The target is 50S ribosomal protein L7ae from Bacillota.

Target sequence: MVNKILSLLGLARRAGKTVLGFDSTCAAMEKGRIRLVIMAGDTAVNTRKKMEKNCRRHNVPFYYLANREELGRAIGKKAQVVLGLPTHGLTGLIMKELTAYARAGGVAQRVPCEDDKK

Starting minibinder: PFENLSEEERDRVFDAFARLLAQGDPEAEEAYREYNENGGAESPQAAAAIHADFLRRYRRRRGEDQ

Predicted complex (target, then binder):
């Protein structure tokens, strides 16, 4: 299950459809260019809180997946903590697989939007 | 690497290949793994050409491009 998601992320990287890293993802999100955020499950707490706040502000769902080494390997790097994905057919497929992974007992979370915060 | 595919053509190639990966197609999974382990393509244009070649051969083996 997780290997399929990692493969789709690597394909998104090959397609030029990924934004890498916290600062770049936040900048793109401010411009409305991010539809999904993926974070490594071993992301530091302060980084997680900052990204979650930003995602809630912009109504962008996010999920935790794998660890930084596994995410990095999927996209051809040694490690990666944060990935941003734009509107694209691949993003839709990735979201579908993340939902299935979470239902199968995987560690993934959707960030509530502001309307769901309560 | 073929560099003259339009953005729309590249998107269609990536979408078609991604659907095979999402279905768990073992040939697509193996092809993707091999490309990734061998360094892969350096550009979206080169990657699109590689995956387009895979799709053409995949469809031929299955008789879908008769």
């Amino acid at each position: 299950m997780v290997n399929k998601i990692l493969s789709l992320l690597g394909l998104a990287r090959r397609a030029g459809k990924t934004v890498l890293g916290f600062d770049s993802t936040c900048a793109a999100m401010e411009k409305g260019r991010i539809r999904l955020v993926i974070m490594a499950g071993d992301t530091a707490v302060n980084t997680r809180k900052k990204m979650e706040k930003n995602c809630r502000r912009h109504n962008v769902p996010f999920y935790y997946l794998a660890n930084r080494e596994e995410l990095g390997r999927a996209i051809g790097k040694k490690a990666q903590v944060v990935l941003g994905l734009p509107t694209h057919g691949l993003t839709g497929l990735i979201m579908k697989e993340l939902t299935a992974y979470a239902r199968a007992g995987g560690v993934a979370q959707r960030v509530p939007c502001e309307d769901d915060k309560k | 690497p073929f560099e003259n595919l339009s953005e729309e053509e590249r998107d269609r190639v990536f979408d078609a290949f991604a659907r095979l990966l999402a279905q768990g197609d073992p040939e697509a999974e193996e092809a993707y793994r091999e490309y990734n382990e061998n360094g892969g393509a350096e550009s979206p244009q080169a990657a699109a050409a590689i995956h387009a070649d895979f799709l053409r051969r995949y469809r031929r083996r299955r008789g879908e491009d008769q």

All structures and outcomes here are computed predictions, not experimental measurements.

Relative to the starting design, the first parent, is the Asp11Phe/Phe17Asp variant a tighter or a looser binder?

Prediction: Much looser, with no reliable bound structure. In the parent's first helix, Asp11 forms a salt bridge with target Lys17 and a hydrogen bond with target His88, while Phe17 rests on target Leu11. Phenylalanine cannot make those polar links, and aspartate suits a leucine surface poorly, so either mutation could be responsible.

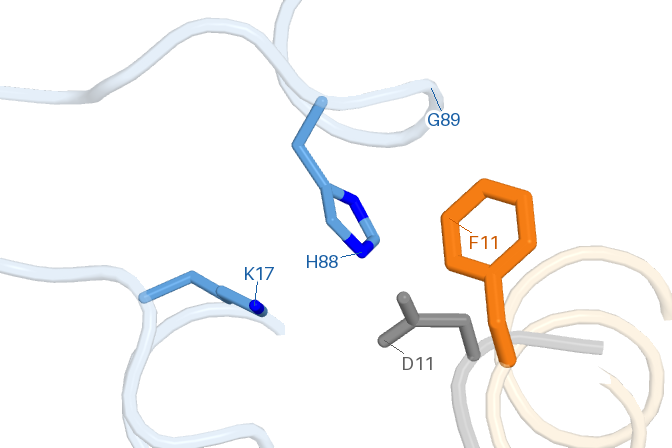
Asp11Phe overlaid on the parent's pose, with the old side chain gray, the new one orange, and target Lys17, His88 and Gly89 blue. Here and below, any dashes link polar atoms that lie close in one sampled model; the text follows the consensus of the predictions, so the two can differ.

Does Phe14Val/Tyr35Ile/Ala47Val rate as positive, negative or null for affinity?

Prediction: Strongly negative, most likely. All three original side chains touch target Arg14, but among their replacements only Val47 does. Binder Tyr32 also leaves that arginine, and binder His51 loses its hydrogen bond to it. Uncovering Arg14 plausibly contributes to the loss.

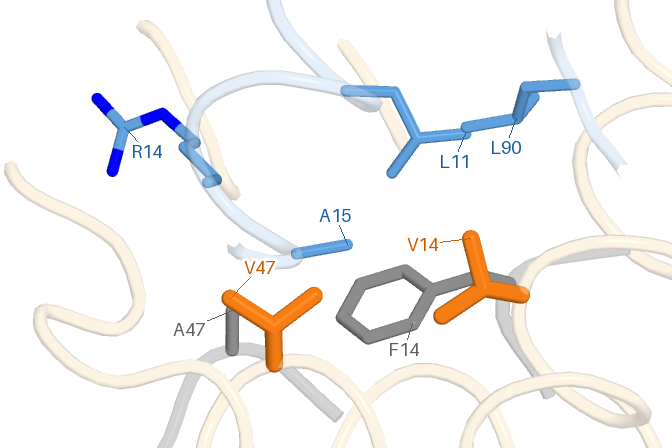
Phe14Val and Ala47Val with target Leu11, Arg14, Ala15 and Leu90.

Would you keep the Ala18Val variant or drop it?

Prediction: Drop it; modelled binding suffers badly. Ala18, in the binder's first helix, sits against target Leu90, and the valine variant cannot be placed with confidence. Both residues are nonpolar, so the likely problem is too little room for a branched side chain.

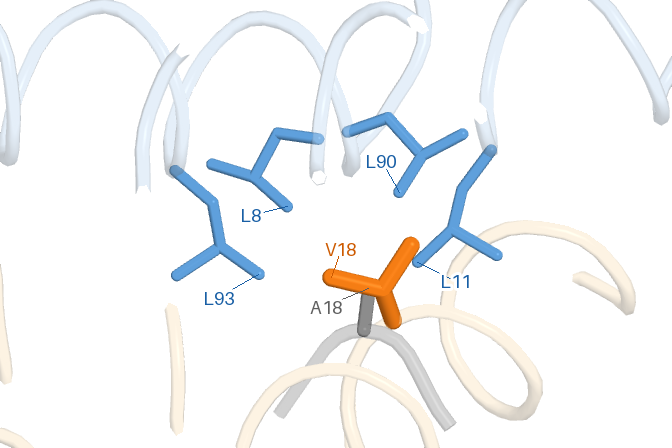
Ala18Val with target Leu8, Leu11, Leu90 and Leu93.

Does Ala18Glu/Ala47Phe bind more tightly or more loosely than the parent?

Prediction: Far more loosely, without a dependable pose. Binder Ala18 lies against target Leu90, and binder Ala47 against target Arg14. Both mutations add bulk, and glutamate also brings charge to a hydrophobic patch; either could disturb the fit.

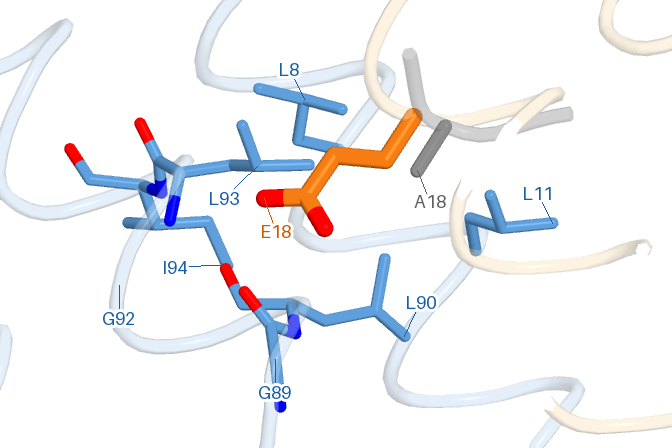
Ala18Glu overlaid on the parent's pose, with target Leu8, Leu11, Leu90 and Leu93.

Is Asp15Phe positive, negative or null for affinity?

Prediction: Positive, most likely. Asp15, in the binder's first helix, only grazes target Gly89, whereas phenylalanine settles against it. Glycine leaves its backbone exposed, and covering it apparently outweighs a lost hydrogen bond between binder His51 and target Arg14. This variant becomes the parent.

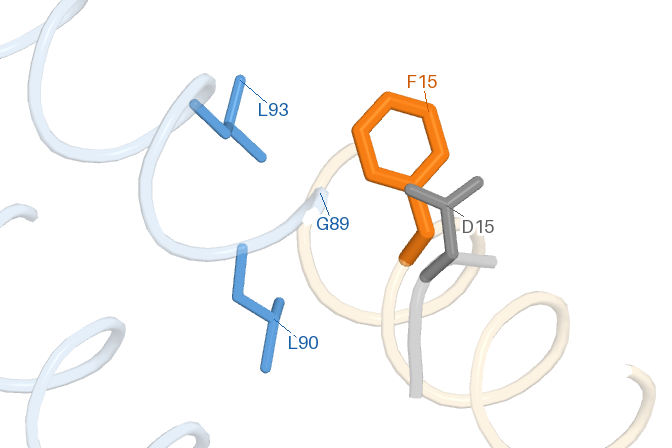
Asp15Phe with target Gly89, Leu90 and Leu93.

Should Phe15Met/Gln23Ser/Tyr32Phe be kept or dropped?

Prediction: Kept, as the new parent; computed binding improves. Flexible Met15 retains target Gly89 and also reaches Leu90. In the binder's second helix, Phe32 gives up tyrosine's hydrogen bonds to the target backbone at Ser7 and Leu11, but its packing extends from those residues to Gly10 and Arg14. Binder position 23 has no lasting contact either way. Broader packing may explain the gain, though no mutation is isolated.

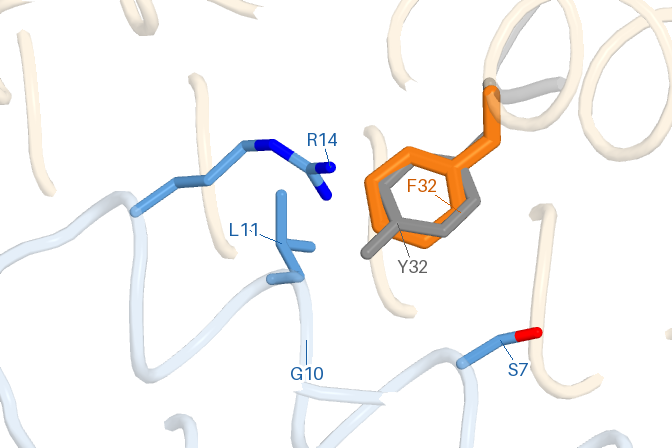
Tyr32Phe with target Ser7, Gly10, Leu11 and Arg14.

Compared with the parent, is Arg19Phe/Ala22Asp/Asn36Trp a tighter or a looser binder?

Prediction: Much looser, and no convincing complex emerges. In the parent, Arg19 brushes target Leu93, Ala22 packs against that leucine and makes a backbone hydrogen bond with target Lys4, and Asn36 hydrogen-bonds to target Arg14. A carboxylate beside leucine and a bulky ring replacing the arginine's partner are both plausible causes.

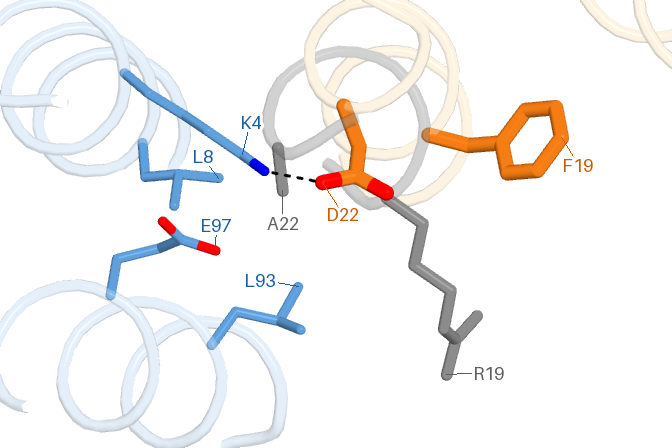
Ala22Asp and Arg19Phe with target Lys4, Leu8, Leu93 and Glu97.

How would you rate Arg62His for affinity: positive, negative or null?

Prediction: Strongly negative, most likely. Neither residue at this third-helix position holds a target contact. Elsewhere, binder Phe32 and Asn36 lose target Arg14 and binder Pro44 loses target Ala15, while binder His51 and Phe54 gain contacts. The effect seems indirect, and local contacts do not explain it.

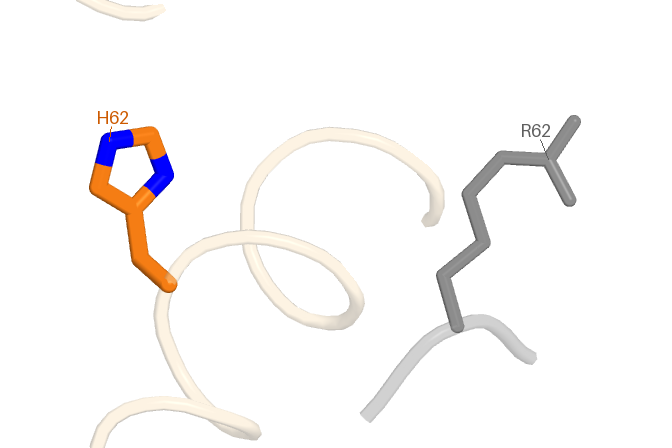
Arg62His, with the parent overlaid on the variant's pose and no target residue near enough to draw.

Would you keep or drop Tyr35Phe/His51Phe?

Prediction: Keep it; binding is expected to improve. Binder position 35 still lies on target Arg14 and position 51 on target Leu11, although binder Phe32 slips off Arg14. Both mutations preserve a ring while removing polar atoms, which may make burial cheaper. Both are carried forward.

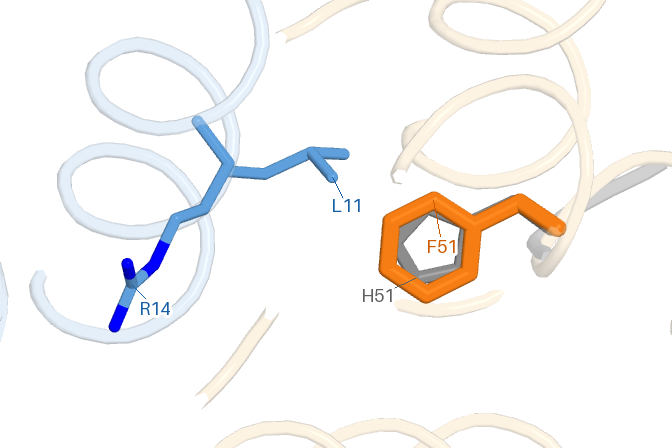
His51Phe with target Leu11 and Arg14.

Is Phe32His/Pro44Asp a tighter or a looser binder than its parent?

Prediction: Much looser. Binder Phe32 spans target Ser7, Gly10 and Leu11; histidine keeps only Ser7, adding a hydrogen bond. Binder position 44 trades target Ala15 for packing and a salt bridge with target Arg14. Binder Phe14 and Ala22 also lose target Leu11 and Leu93, respectively. The new polar links apparently cannot repay the lost hydrophobic packing.

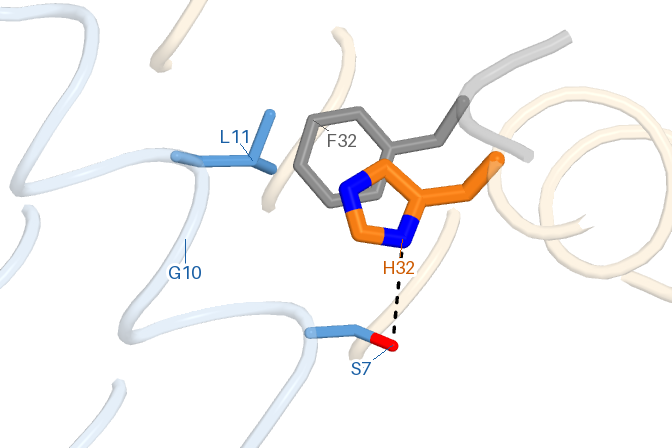
Phe32His with target Ser7, Gly10 and Leu11.

For affinity, is Glu7Pro/Arg19Ala/Pro44Val positive, negative or null?

Prediction: Null, most likely, so the parent stays. Binder position 7 loses only a glancing contact with target Lys17, and position 19 still skims target Leu93. Valine takes over proline's contact with target Ala15, suggesting that either compact nonpolar residue serves.

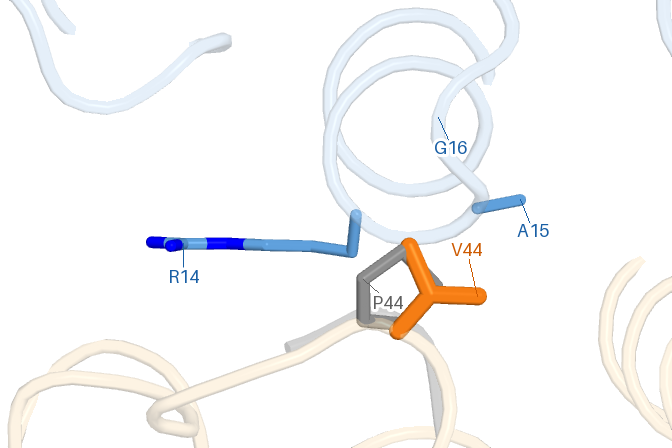
Pro44Val with target Arg14, Ala15 and Gly16.

Is Phe32Leu/Phe35Tyr a variant to keep or to drop?

Prediction: Drop it; modelled binding suffers. Binder Leu32 retains target Ser7 but misses Gly10 and Leu11, probably because it lacks the ring's broad face. Binder Tyr35 still meets target Arg14, though its restored hydroxyl may share the blame.

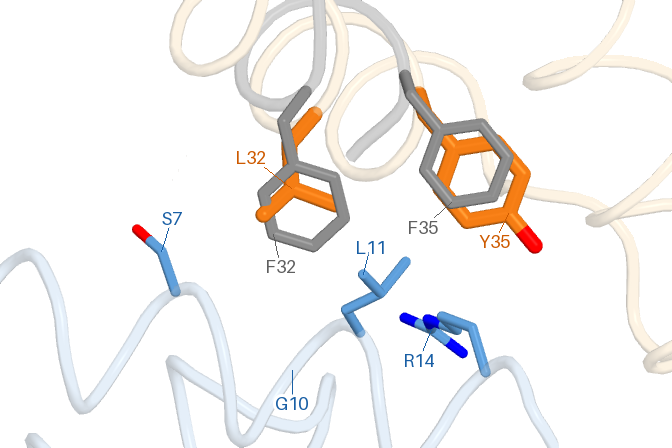
Phe32Leu and Phe35Tyr with target Ser7, Gly10, Leu11 and Arg14.

Relative to the parent, does Pro1Ser/Ser6Thr tighten or loosen binding?

Prediction: It tightens binding, and the variant becomes the parent. Both positions lie in the binder's N-terminal loop and make no persistent target contact before or after, so the contacts leave this gain unexplained.

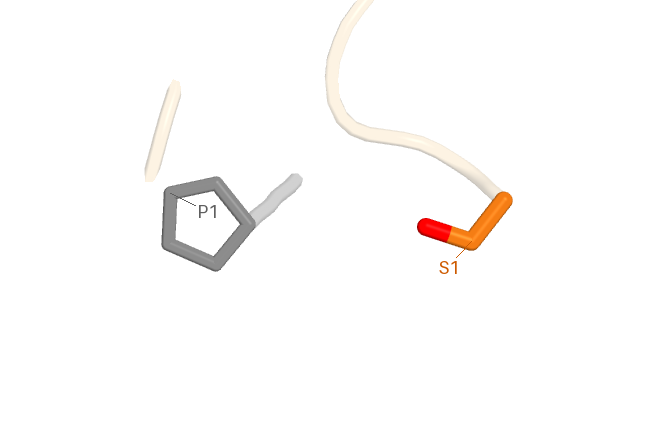
Pro1Ser, with the parent overlaid on the variant's pose and no target residue within drawing range.

Does Ala47Met rate as positive, negative or null for affinity?

Prediction: Strongly negative, most likely. Alanine at this third-helix position just reaches target Arg14, while methionine presses against it. More contact need not mean a better fit: the longer side chain may crowd an arginine already held by binder Phe35 and Asn36. The earlier variants carrying valine or phenylalanine here fit that reading, although both had other mutations.

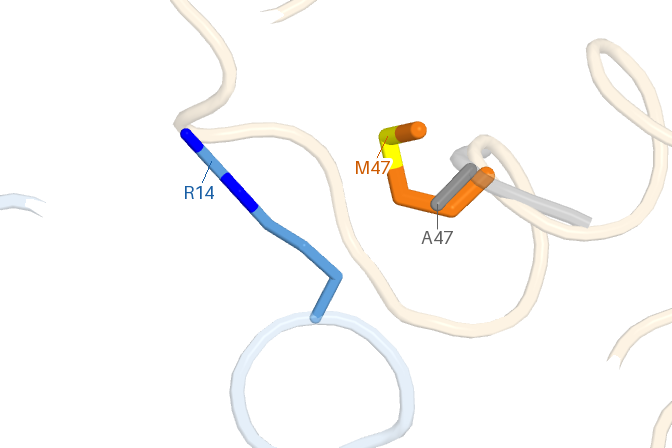
Ala47Met with target Arg14.

Would you carry Asp11Gln/Leu21Ile forward or drop it?

Prediction: Drop it; computed binding weakens. Binder Asp11 hydrogen-bonds to and leans on target His88, whereas glutamine finds no stable partner. Binder Leu21 bridges target Leu8 and Leu11, but isoleucine, branching nearer the backbone, reaches only Leu8. Either loss could matter.

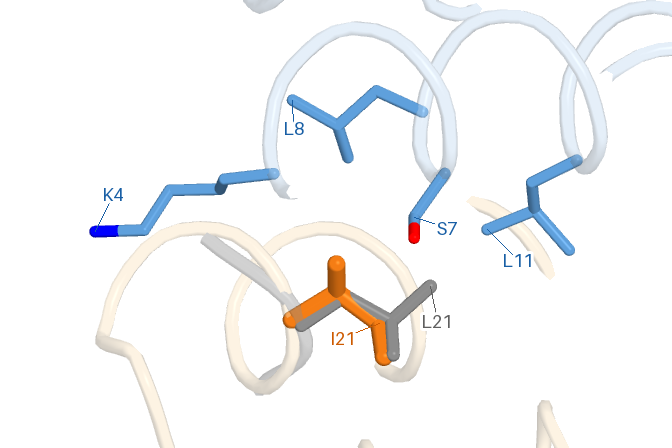
Leu21Ile with target Lys4, Ser7, Leu8 and Leu11.

Against the parent, is Ala18Val/Phe35Asn a tighter or a looser binder?

Prediction: Much looser, with no trustworthy placement on the target. Binder Ala18 lightly touches target Leu8, Leu11, Leu90 and Leu93, and binder Phe35 lies along target Arg14. Ala18Val alone is very damaging in the starting design, so crowding may suffice here too; removing the ring at 35 could add to it.

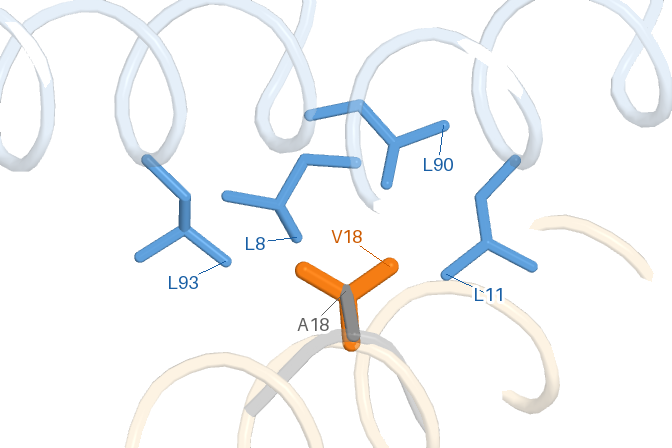
Ala18Val with target Leu8, Leu11, Leu90 and Leu93.

The best design overall carries Pro1Ser, Ser6Thr, Asp15Met, Gln23Ser, Tyr32Phe, Tyr35Phe and His51Phe. It is predicted to bind far better than the starting design, through a confidently modelled interface.

Final sequence: SFENLTEEERDRVFMAFARLLASGDPEAEEAFREFNENGGAESPQAAAAIFADFLRRYRRRRGEDQ

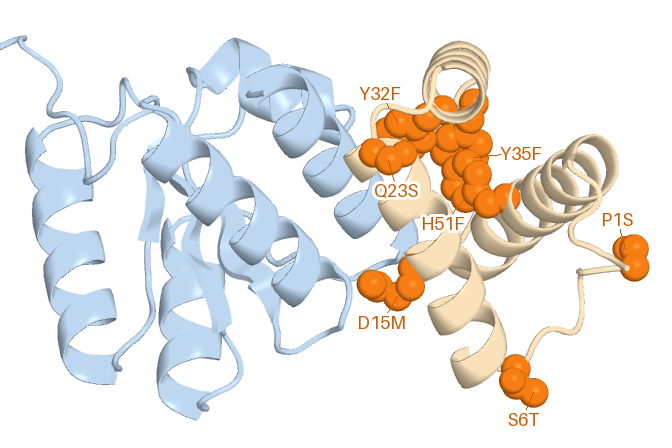
The final complex, with the target pale blue, the binder pale orange and the side chains that differ from the start as orange spheres.

The predictions favor a largely hydrophobic binder face over the target helix running from Ser7 to Ala15. Binder Phe14, Phe17, Leu21, Phe32 and Phe51 gather around target Leu11, and position 32 appears to suit a flat nonpolar ring. Binder Met15 covers target Gly89 and Leu90, where a sizeable nonpolar side chain is preferred to aspartate, and proline or valine at 44 covers target Ala15. Target Arg14 is met by an aromatic ring at binder position 35 and a hydrogen bond from Asn36, while binder Asp11 supplies a hydrogen bond to target His88.

They also favor staying small where space seems short: alanine at binder positions 18 and 47 and, less certainly, 22. They argue against adding bulk there, placing charges against the target's leucines, and trading broad packing for polar links. Many of these preferences rest on combined mutations, and even positions away from the interface, such as binder Arg62, cannot be assumed free to change.